Researcher: The site on our target, a YkgJ family cysteine cluster protein from Bacteroidota, mixes acidic, basic and greasy side chains. How does a 78-residue minibinder satisfy them all?

The target sequence is MKYQEDLDIAQENKADNKRLGKQMRRTPERKLDEIFHAEHEKAFQDIDCLECANCCKTTSPIFRDVDIKKLAKRFRVKPIQFIDQYLRVDEDEDYVLKLAEPCPFLFDDNSCSVYEDRPRACSEYPHTDRKKMFQIIPLTLTNAEICPAASRIVEAMRNI

The starting binder is QDPRLDEIDNLDDPDFYEGDEVLEFKNLDDFVDYLDNDFDVDLSKVFLKGIKDPEIRKRYKRAFRRKVKEFMPIPVPQ

Computed backbone of the complex, before any changes:
Amino acid sequence: MKYQEDLDIAQENKADNKRLGKQMRRTPERKLDEIFHAEHEKAFQDIDCLECANCCKTTSPIFRDVDIKKLAKRFRVKPIQFIDQYLRVDEDEDYVLKLAEPCPFLFDDNSCSVYEDRPRACSEYPHTDRKKMFQIIPLTLTNAEICPAASRIVEAMRNI
Amino acid sequence: QDPRLDEIDNLDDPDFYEGDEVLEFKNLDDFVDYLDNDFDVDLSKVFLKGIKDPEIRKRYKRAFRRKVKEFMPIPVPQ
Repeated sequence: MKYQEDLDIAQENKADNKRLGKQMRRTPERKLDEIFHAEHEKAFQDIDCLECANCCKTTSPIFRDVDIKKLAKRFRVKPIQFIDQYLRVDEDEDYVLKLAEPCPFLFDDNSCSVYEDRPRACSEYPHTDRKKMFQIIPLTLTNAEICPAASRIVEAMRNI
Repeated sequence: QDPRLDEIDNLDDPDFYEGDEVLEFKNLDDFVDYLDNDFDVDLSKVFLKGIKDPEIRKRYKRAFRRKVKEFMPIPVPQ
């Protein structure tokens, strides 16, 4: 994979994530957001998700009822028909992809066939340009193991 | 279960709350309301230590994991 080094670095540095998470939690909320947003912009200037798509190839988002209704309307089917064809219920009774290695909506060029109607969990991923980053610090550290852009963001903060 | 999800599931890990107050909830509805309050929620502070009934704690854990999945994708079973 093109950005495999970023994922390898995140895995190598995983043992330091407890320390880093505590450092992030001690950072004032507004400053933490400013740092994340600046690093988010830098990472996505260099990373092209069309050359990566690791999250679409290896994981599934959660699908909210609103996401399912929107996709069902796009495909001109009933919500239950969309669920039956594409989704399953996981052990927490949440809707996730039935098959996600790769996602059934991922084209061979790594573009998403339903891009404009993506579930919120996909459209905002890796969630590093939002307000109140303190709310999801441990989740952001875990996302660095999947998303090369998230890895670069986390690694930039590790060196501050 | 997903090891990454278990790793951030802090329901039984007091070290995760280092230096912070422990949050307590009167019932499942209050917990769900807390999780849905995007202004005040802090997923790193969720700790359900006071819930003794394992079936009730399981419901809280399910609600927590659903919220976590909004921000962290899950691996697909092989």

Modeller: It begins with its fourth helix lying across target Asp90, Asp92, Asp94, Arg120 and Leu139, and its tail running beside target Ser60. Every structure and effect on binding here is a computed judgement of a modelled interface, with nothing measured. Each mutant is compared with the parent sequence, the best binder so far.

Researcher: How would Ile8Leu change the interaction with the target?

Modeller: It likely wouldn't change it, by prediction. In the binder's first helix, isoleucine rests against target Leu139, and leucine also reaches target Pro138. These similarly greasy residues seem interchangeable here, and Ile8 stays.

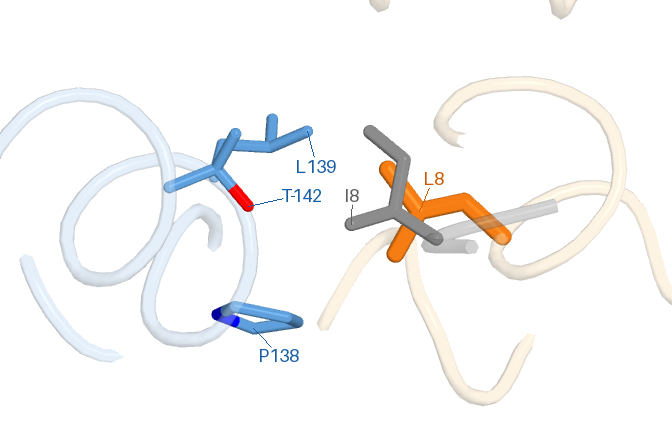
Ile8Leu near target Pro138, Leu139 and Thr142, with the old side chain gray, the new one orange and target residues blue. Each close-up shows one of several predicted models, with close polar atoms joined by dashes; some don't hold up in repeat predictions, and the text doesn't count them.

Researcher: Does the Glu70Tyr mutant retain less affinity than the parent sequence?

Modeller: Yes, it is predicted to retain less. Glu70, in the binder's fourth helix, forms a salt bridge with target Arg120. Tyrosine lies against target Ile62, Arg120, Ala121 and His127 and hydrogen-bonds to target Glu124, but that apparently cannot repay the lost charge pair.

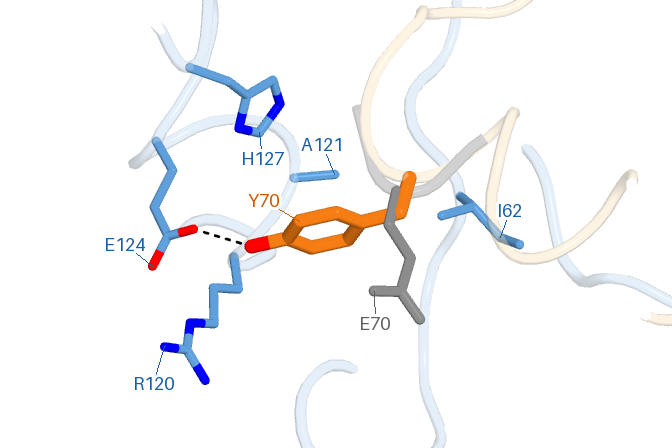
Glu70Tyr among target Ile62, Arg120, Ala121, Glu124 and His127.

Researcher: Is Asp20Gln+Phe71Asp+Ile74Val an upgrade for binding?

Modeller: No, it's a large predicted downgrade, with no reliable placement of the binder. Binder Asp20 has no lasting contact, Ile74 touches target Val96, and Phe71 nestles among target His127, Arg130, Ile136 and Leu139. Burying a charge in that pocket is a plausible cost, though the edits aren't separated.

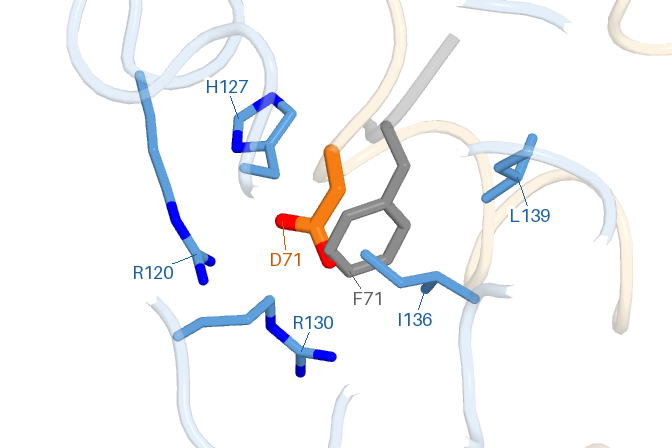
Phe71Asp with target His127, Arg130, Ile136 and Leu139.

Researcher: What would Glu18Trp+Phe39Leu+Val41Ser do to the interaction?

Modeller: It would weaken it in the model. Binder Phe39 lies against target Lys132 and Val41 against target Gln135, and neither smaller replacement holds a contact. The new loop tryptophan reaches target Gln135, but the binder shifts and its Ile8 leaves target Leu139. No single edit can be blamed.

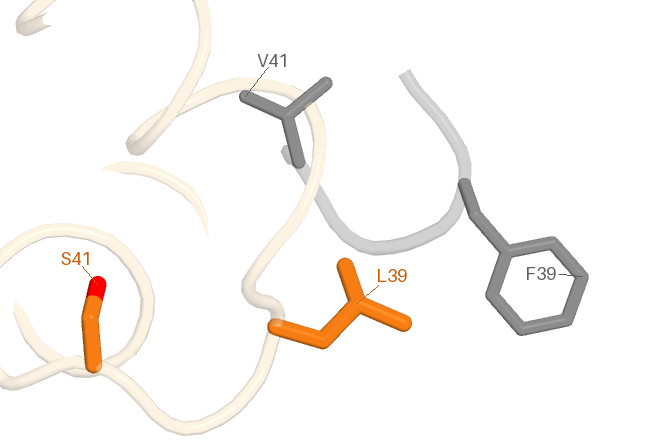
Val41Ser and Phe39Leu, with the old binder laid onto the new pose and no target residue close enough to draw.

Researcher: Does Leu43Tyr+Phe71Asp+Pro75Arg hold less affinity than the parent sequence?

Modeller: Yes, far less is expected, and the model finds no convincing complex. In the parent, binder Leu43 bonds to target Gln135 through the backbone, while Pro75 only grazes target Thr58 and Thr59. The recurrence of Phe71Asp adds to the suspicion that its pocket rejects an acid, without proving it.

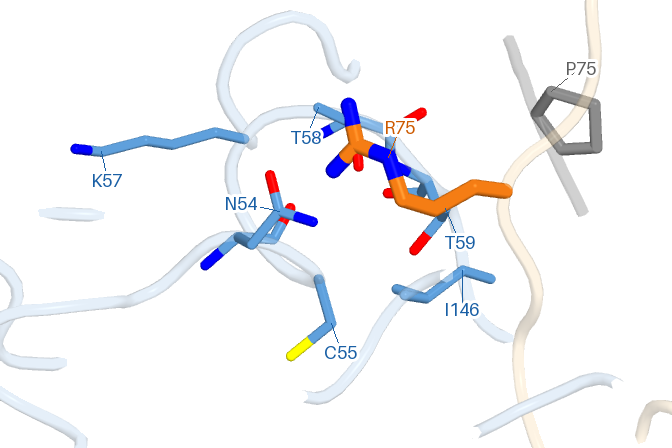
Pro75Arg laid onto the earlier pose, near target Lys57, Thr58 and Thr59.

Researcher: Is Lys69Tyr an upgrade over the parent sequence?

Modeller: No, it's a steep computed downgrade. From the fourth helix, binder Lys69 passes target Ile62 and forms salt bridges with target Asp90, Asp92 and Asp94. With tyrosine, the binder's position becomes uncertain, probably because a neutral ring cannot balance that concentrated negative charge.

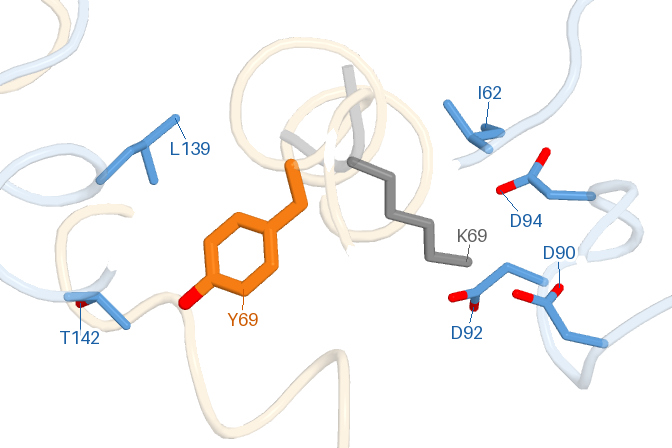
Lys69Tyr laid onto the earlier pose, near target Ile62, Asp90, Asp92 and Asp94.

Researcher: How would Met72Val affect the interaction?

Modeller: The prediction is essentially no change. At the end of the binder's fourth helix, methionine touches target Thr142, whereas valine touches target Leu139, and binder Ile8 picks up Thr142. The packing seems simply to be redistributed, so Met72 stays.

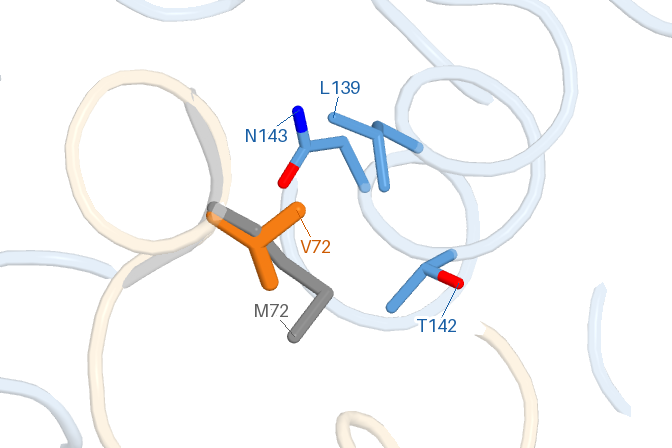
Met72Val beside target Leu139, Thr142 and Asn143.

Researcher: Does Phe71Met+Ile74Val+Val76Ile retain less affinity than the parent sequence?

Modeller: No, it is predicted to hold more. Binder Met71 fills the same pocket as phenylalanine and keeps the backbone bond to target Asn143. In the tail, Val74 gives up target Val96 but stays bonded to target Ser60, while Ile76 adds a backbone bond to target Thr58 and broader packing. Binder Asp36 and Asp38 also gain salt bridges to target Arg120 and Lys132, respectively. Credit belongs to the edits jointly, and this becomes the parent sequence.

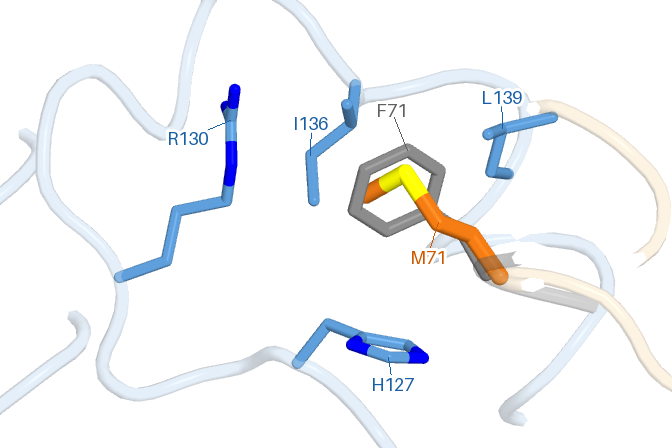
Phe71Met among target His127, Arg130, Ile136 and Leu139.

Researcher: Is Asp15Glu+Glu18Arg+Asp36Glu an upgrade?

Modeller: No, it's a major downgrade in the model. Binder loop positions 15 and 18 scarcely touch the target beforehand. Afterwards Glu15 has no stable partner, Arg18 meets target Glu29 and Phe134, and Glu36 still pairs with target Arg120. Binder Asp38 loses a hydrogen bond to target Gln135, but the contacts don't explain so large a drop.

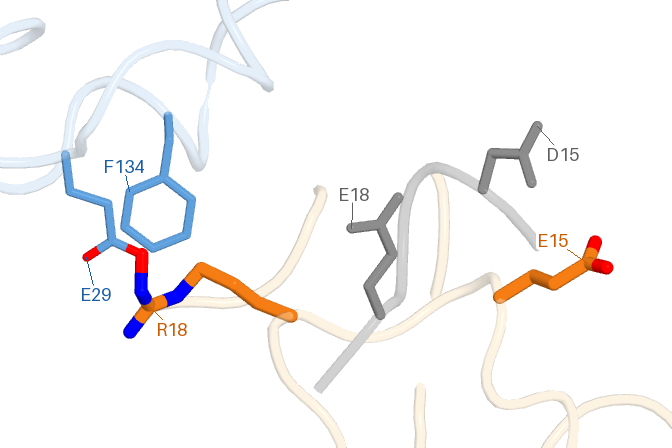
Glu18Arg and Asp15Glu, with the old binder laid onto the new pose, alongside target Glu29 and Phe134.

Researcher: How would Gln1Ala+Arg66Glu+Met71Ile change the interaction?

Modeller: It would greatly weaken it, by prediction, leaving no dependable binding geometry. Binder Gln1 has no regular partner, Arg66 pairs with target Asp94, and Met71 occupies the pocket by target Ile136. Either the charge reversal or a branched side chain in that pocket could be responsible.

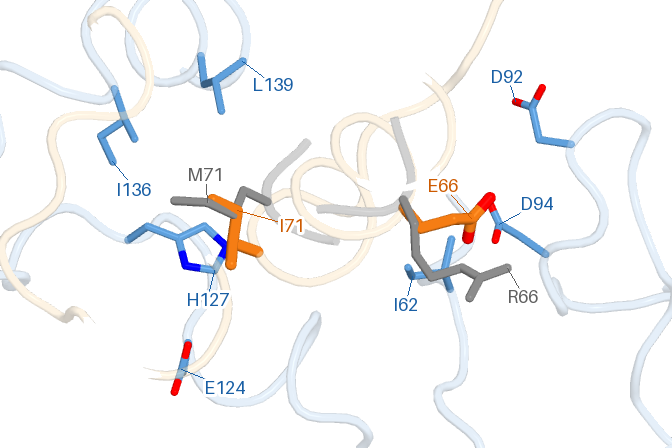
Met71Ile and Arg66Glu laid onto the earlier pose, near target Asp92, Asp94, His127, Ile136 and Leu139.

Researcher: Does Arg66Glu alone retain less affinity than the parent sequence?

Modeller: Yes, much less is predicted, again without a settled pose. Replacing the salt bridge to target Asp94 with an acid facing other acids presumably creates repulsion. This edit is enough to account for the previous result, so the effect of Met71Ile remains unknown.

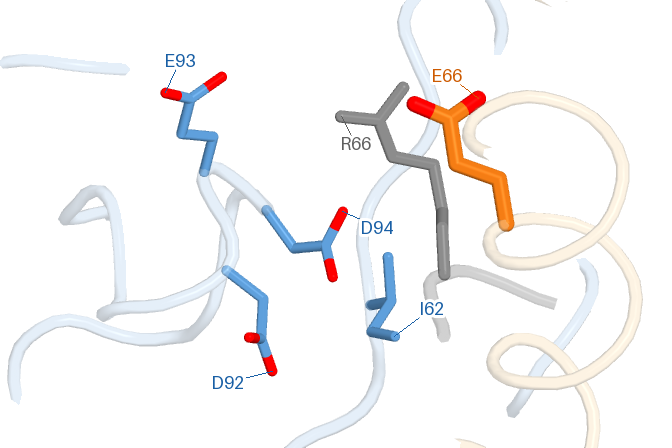
Arg66Glu near target Asp92, Glu93 and Asp94.

Researcher: Is Phe16Trp+Glu70Leu+Met72Glu an upgrade for binding?

Modeller: No, it's a severe predicted downgrade, and the binder cannot be placed with confidence. Binder Phe16 has no persistent contact in this parent. Glu70Leu removes the charge paired with target Arg120, while Met72Glu puts a charge where methionine meets target Leu139 and Thr142. Both look unfavorable, but their shares are unresolved.

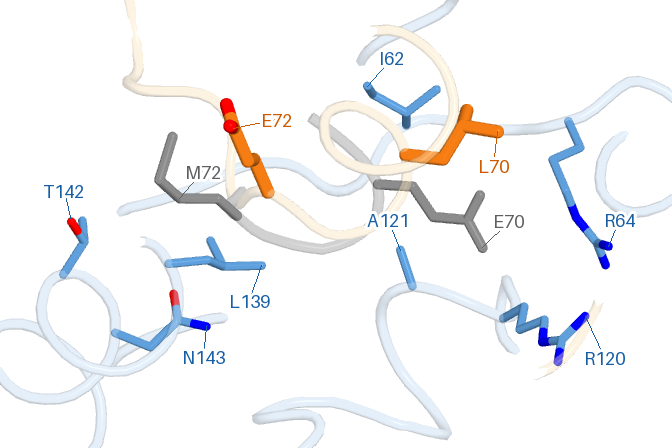
Glu70Leu and Met72Glu near target Ile62, Arg120, Leu139 and Thr142.

Researcher: What would Pro73Gly do to the interaction?

Modeller: It would strengthen it greatly in the model. Pro73, where the binder's tail leaves the fourth helix, rests on target Thr59 and Tyr125, whereas glycine only brushes target Thr59 and Ser60. However, binder Val74 now reaches target Val96, and binder Phe16 meets target Lys18. A freer backbone may let the helix and tail each settle better. This mutant becomes the parent sequence.

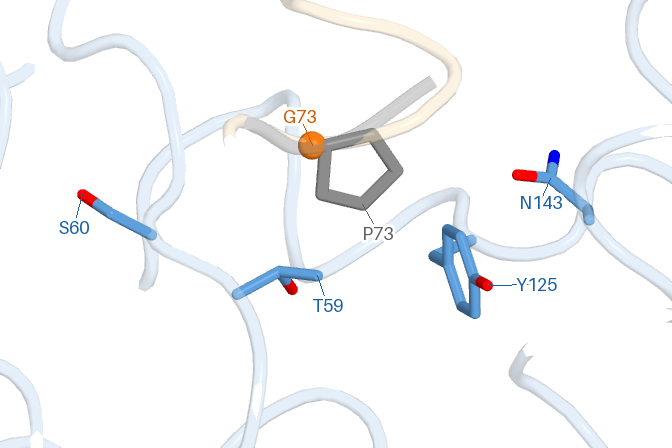
Pro73Gly near target Thr59, Ser60, Tyr125 and Asn143.

Researcher: Does Phe16Leu hold less affinity than that parent sequence?

Modeller: Yes, its predicted affinity is lower. The binder's loop ring now lies between a target helix, at Lys18, Gly21, Lys22 and Arg25, and target Ile137, Pro138 and Leu141. Leucine merely skims target Arg25, although binder Asp15 gains a salt bridge to target Lys22. The contacts alone don't establish the cause.

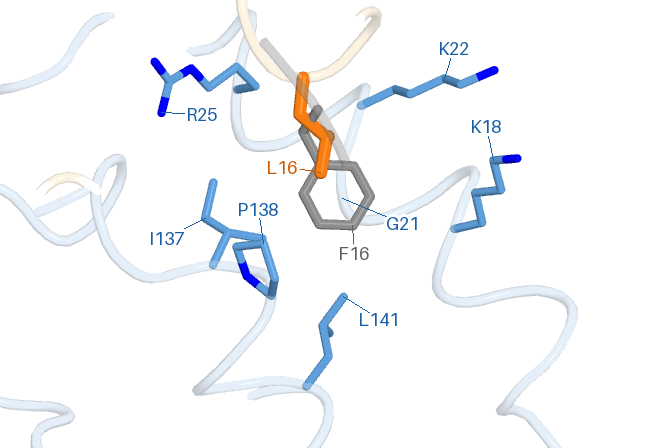
Phe16Leu with target Lys18, Lys22, Arg25, Ile137, Pro138 and Leu141.

Researcher: Is Phe16Asp an upgrade over the parent sequence?

Modeller: No, it's predicted to be a sideways move, so Phe16 stays. Aspartate also gives up the ring's packing, making only glancing contact with target Lys22, so lost packing cannot fully explain the leucine result. The nearby basic residues of the target may compensate an acid, though no salt bridge appears.

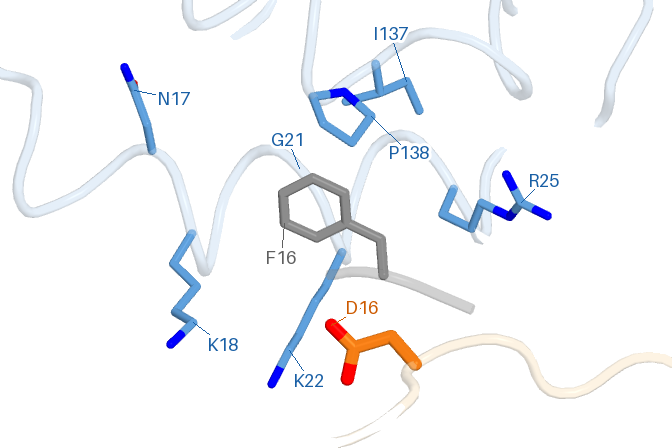
Phe16Asp near target Lys18, Lys22, Arg25 and Pro138.

Researcher: How would Phe39Tyr change the interaction?

Modeller: It would weaken it sharply, according to the prediction. In this parent, the binder's loop residue Phe39 rests against target Leu139. Tyrosine loses that contact and only grazes polar target residues, including Glu124, Arg130 and Gln135, while binder Asp36 parts from target Arg120. The added hydroxyl may be hard to accommodate against a greasy surface.

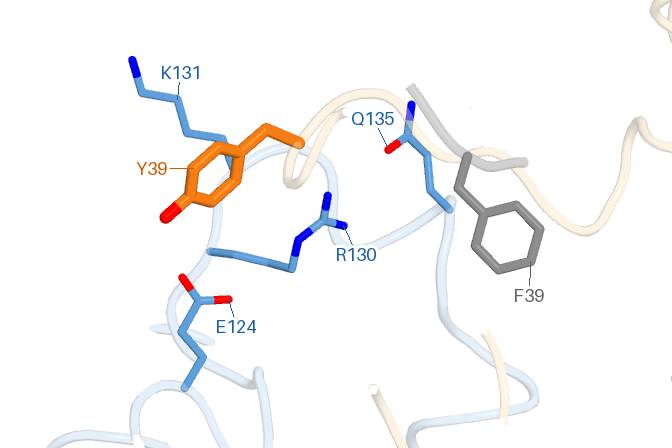
Phe39Tyr, with the old binder laid onto the new pose, near target Glu124, Arg130, Lys131 and Gln135.

Researcher: Does Val74Leu retain less affinity than the parent sequence?

Modeller: Yes, far less in the model. The tail keeps its backbone bond to target Ser60, but the side chain moves from target Val96 to Ile62, and binder Phe16 loses target Lys18. Valine and the original isoleucine both branch next to the backbone, which may suit an extended tail better than leucine does.

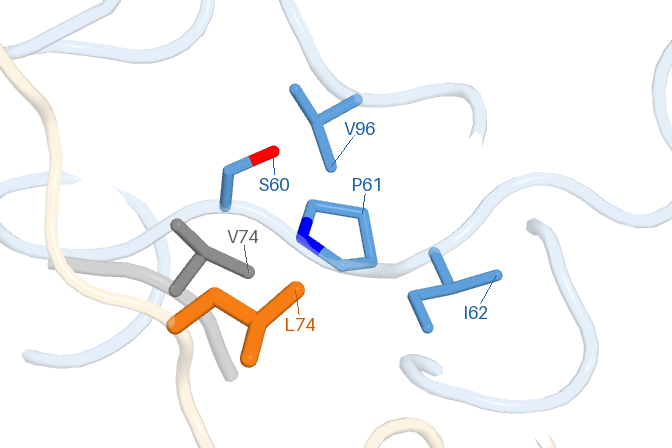
Val74Leu beside target Ser60, Pro61, Ile62 and Val96.

Researcher: Is Glu70Gln an upgrade for binding?

Modeller: No, it's a large computed downgrade. Glutamine keeps roughly the same shape, still touches target Ala121 and avoids the like charge of target Glu124. Yet the salt bridge to target Arg120 disappears, as does the one from binder Asp36. Together with the tyrosine result, this suggests that position 70 needs its negative charge.

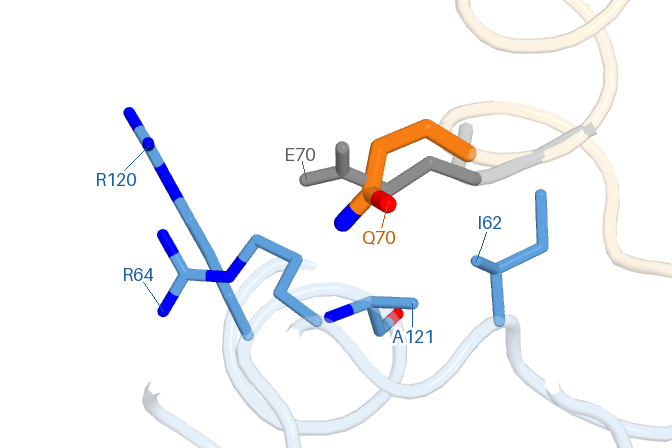
Glu70Gln near target Ile62, Arg64, Arg120 and Ala121.

Researcher: Which design comes out best, and what does this target want?

Modeller: The best carries Phe71Met+Pro73Gly+Ile74Val+Val76Ile. It is predicted to bind far better than the start, with a confidently modelled interface.

Its sequence is QDPRLDEIDNLDDPDFYEGDEVLEFKNLDDFVDYLDNDFDVDLSKVFLKGIKDPEIRKRYKRAFRRKVKEMMGVPIPQ

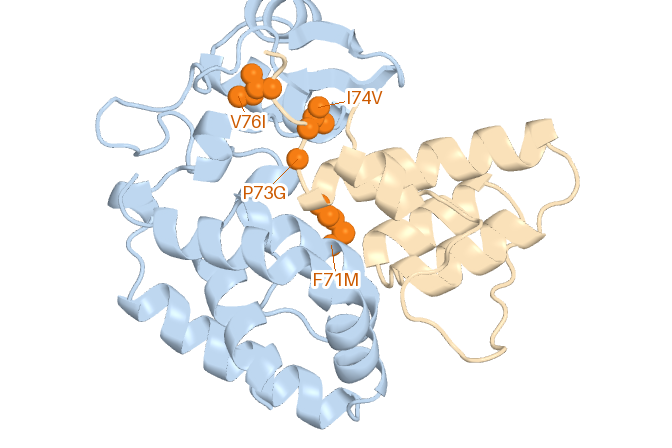
The final complex, with the target pale blue, the binder pale orange and side chains that differ from the start as orange spheres.

Modeller: The predictions favor matched charges along the binder's fourth helix: Arg66 and Lys69 facing the target's acidic patch around Asp94, and Glu70 facing target Arg120. They favor hydrophobic side chains around target Leu139, namely Phe39, Met71 or the original phenylalanine, and methionine or valine at binder position 72. For the tail, they favor flexible Gly73, followed by branched Val74 and Ile76, whose backbone bonds to target Ser60 and Thr58.

They disfavor neutralizing binder positions 69 or 70, reversing the charge at 66, tyrosine at 39 and leucine at 74. Acids at 71 or 72 also look risky, though they appear only alongside other edits. Binder position 8 accepts isoleucine or leucine, while position 16 accepts phenylalanine or aspartate but fares worse with leucine.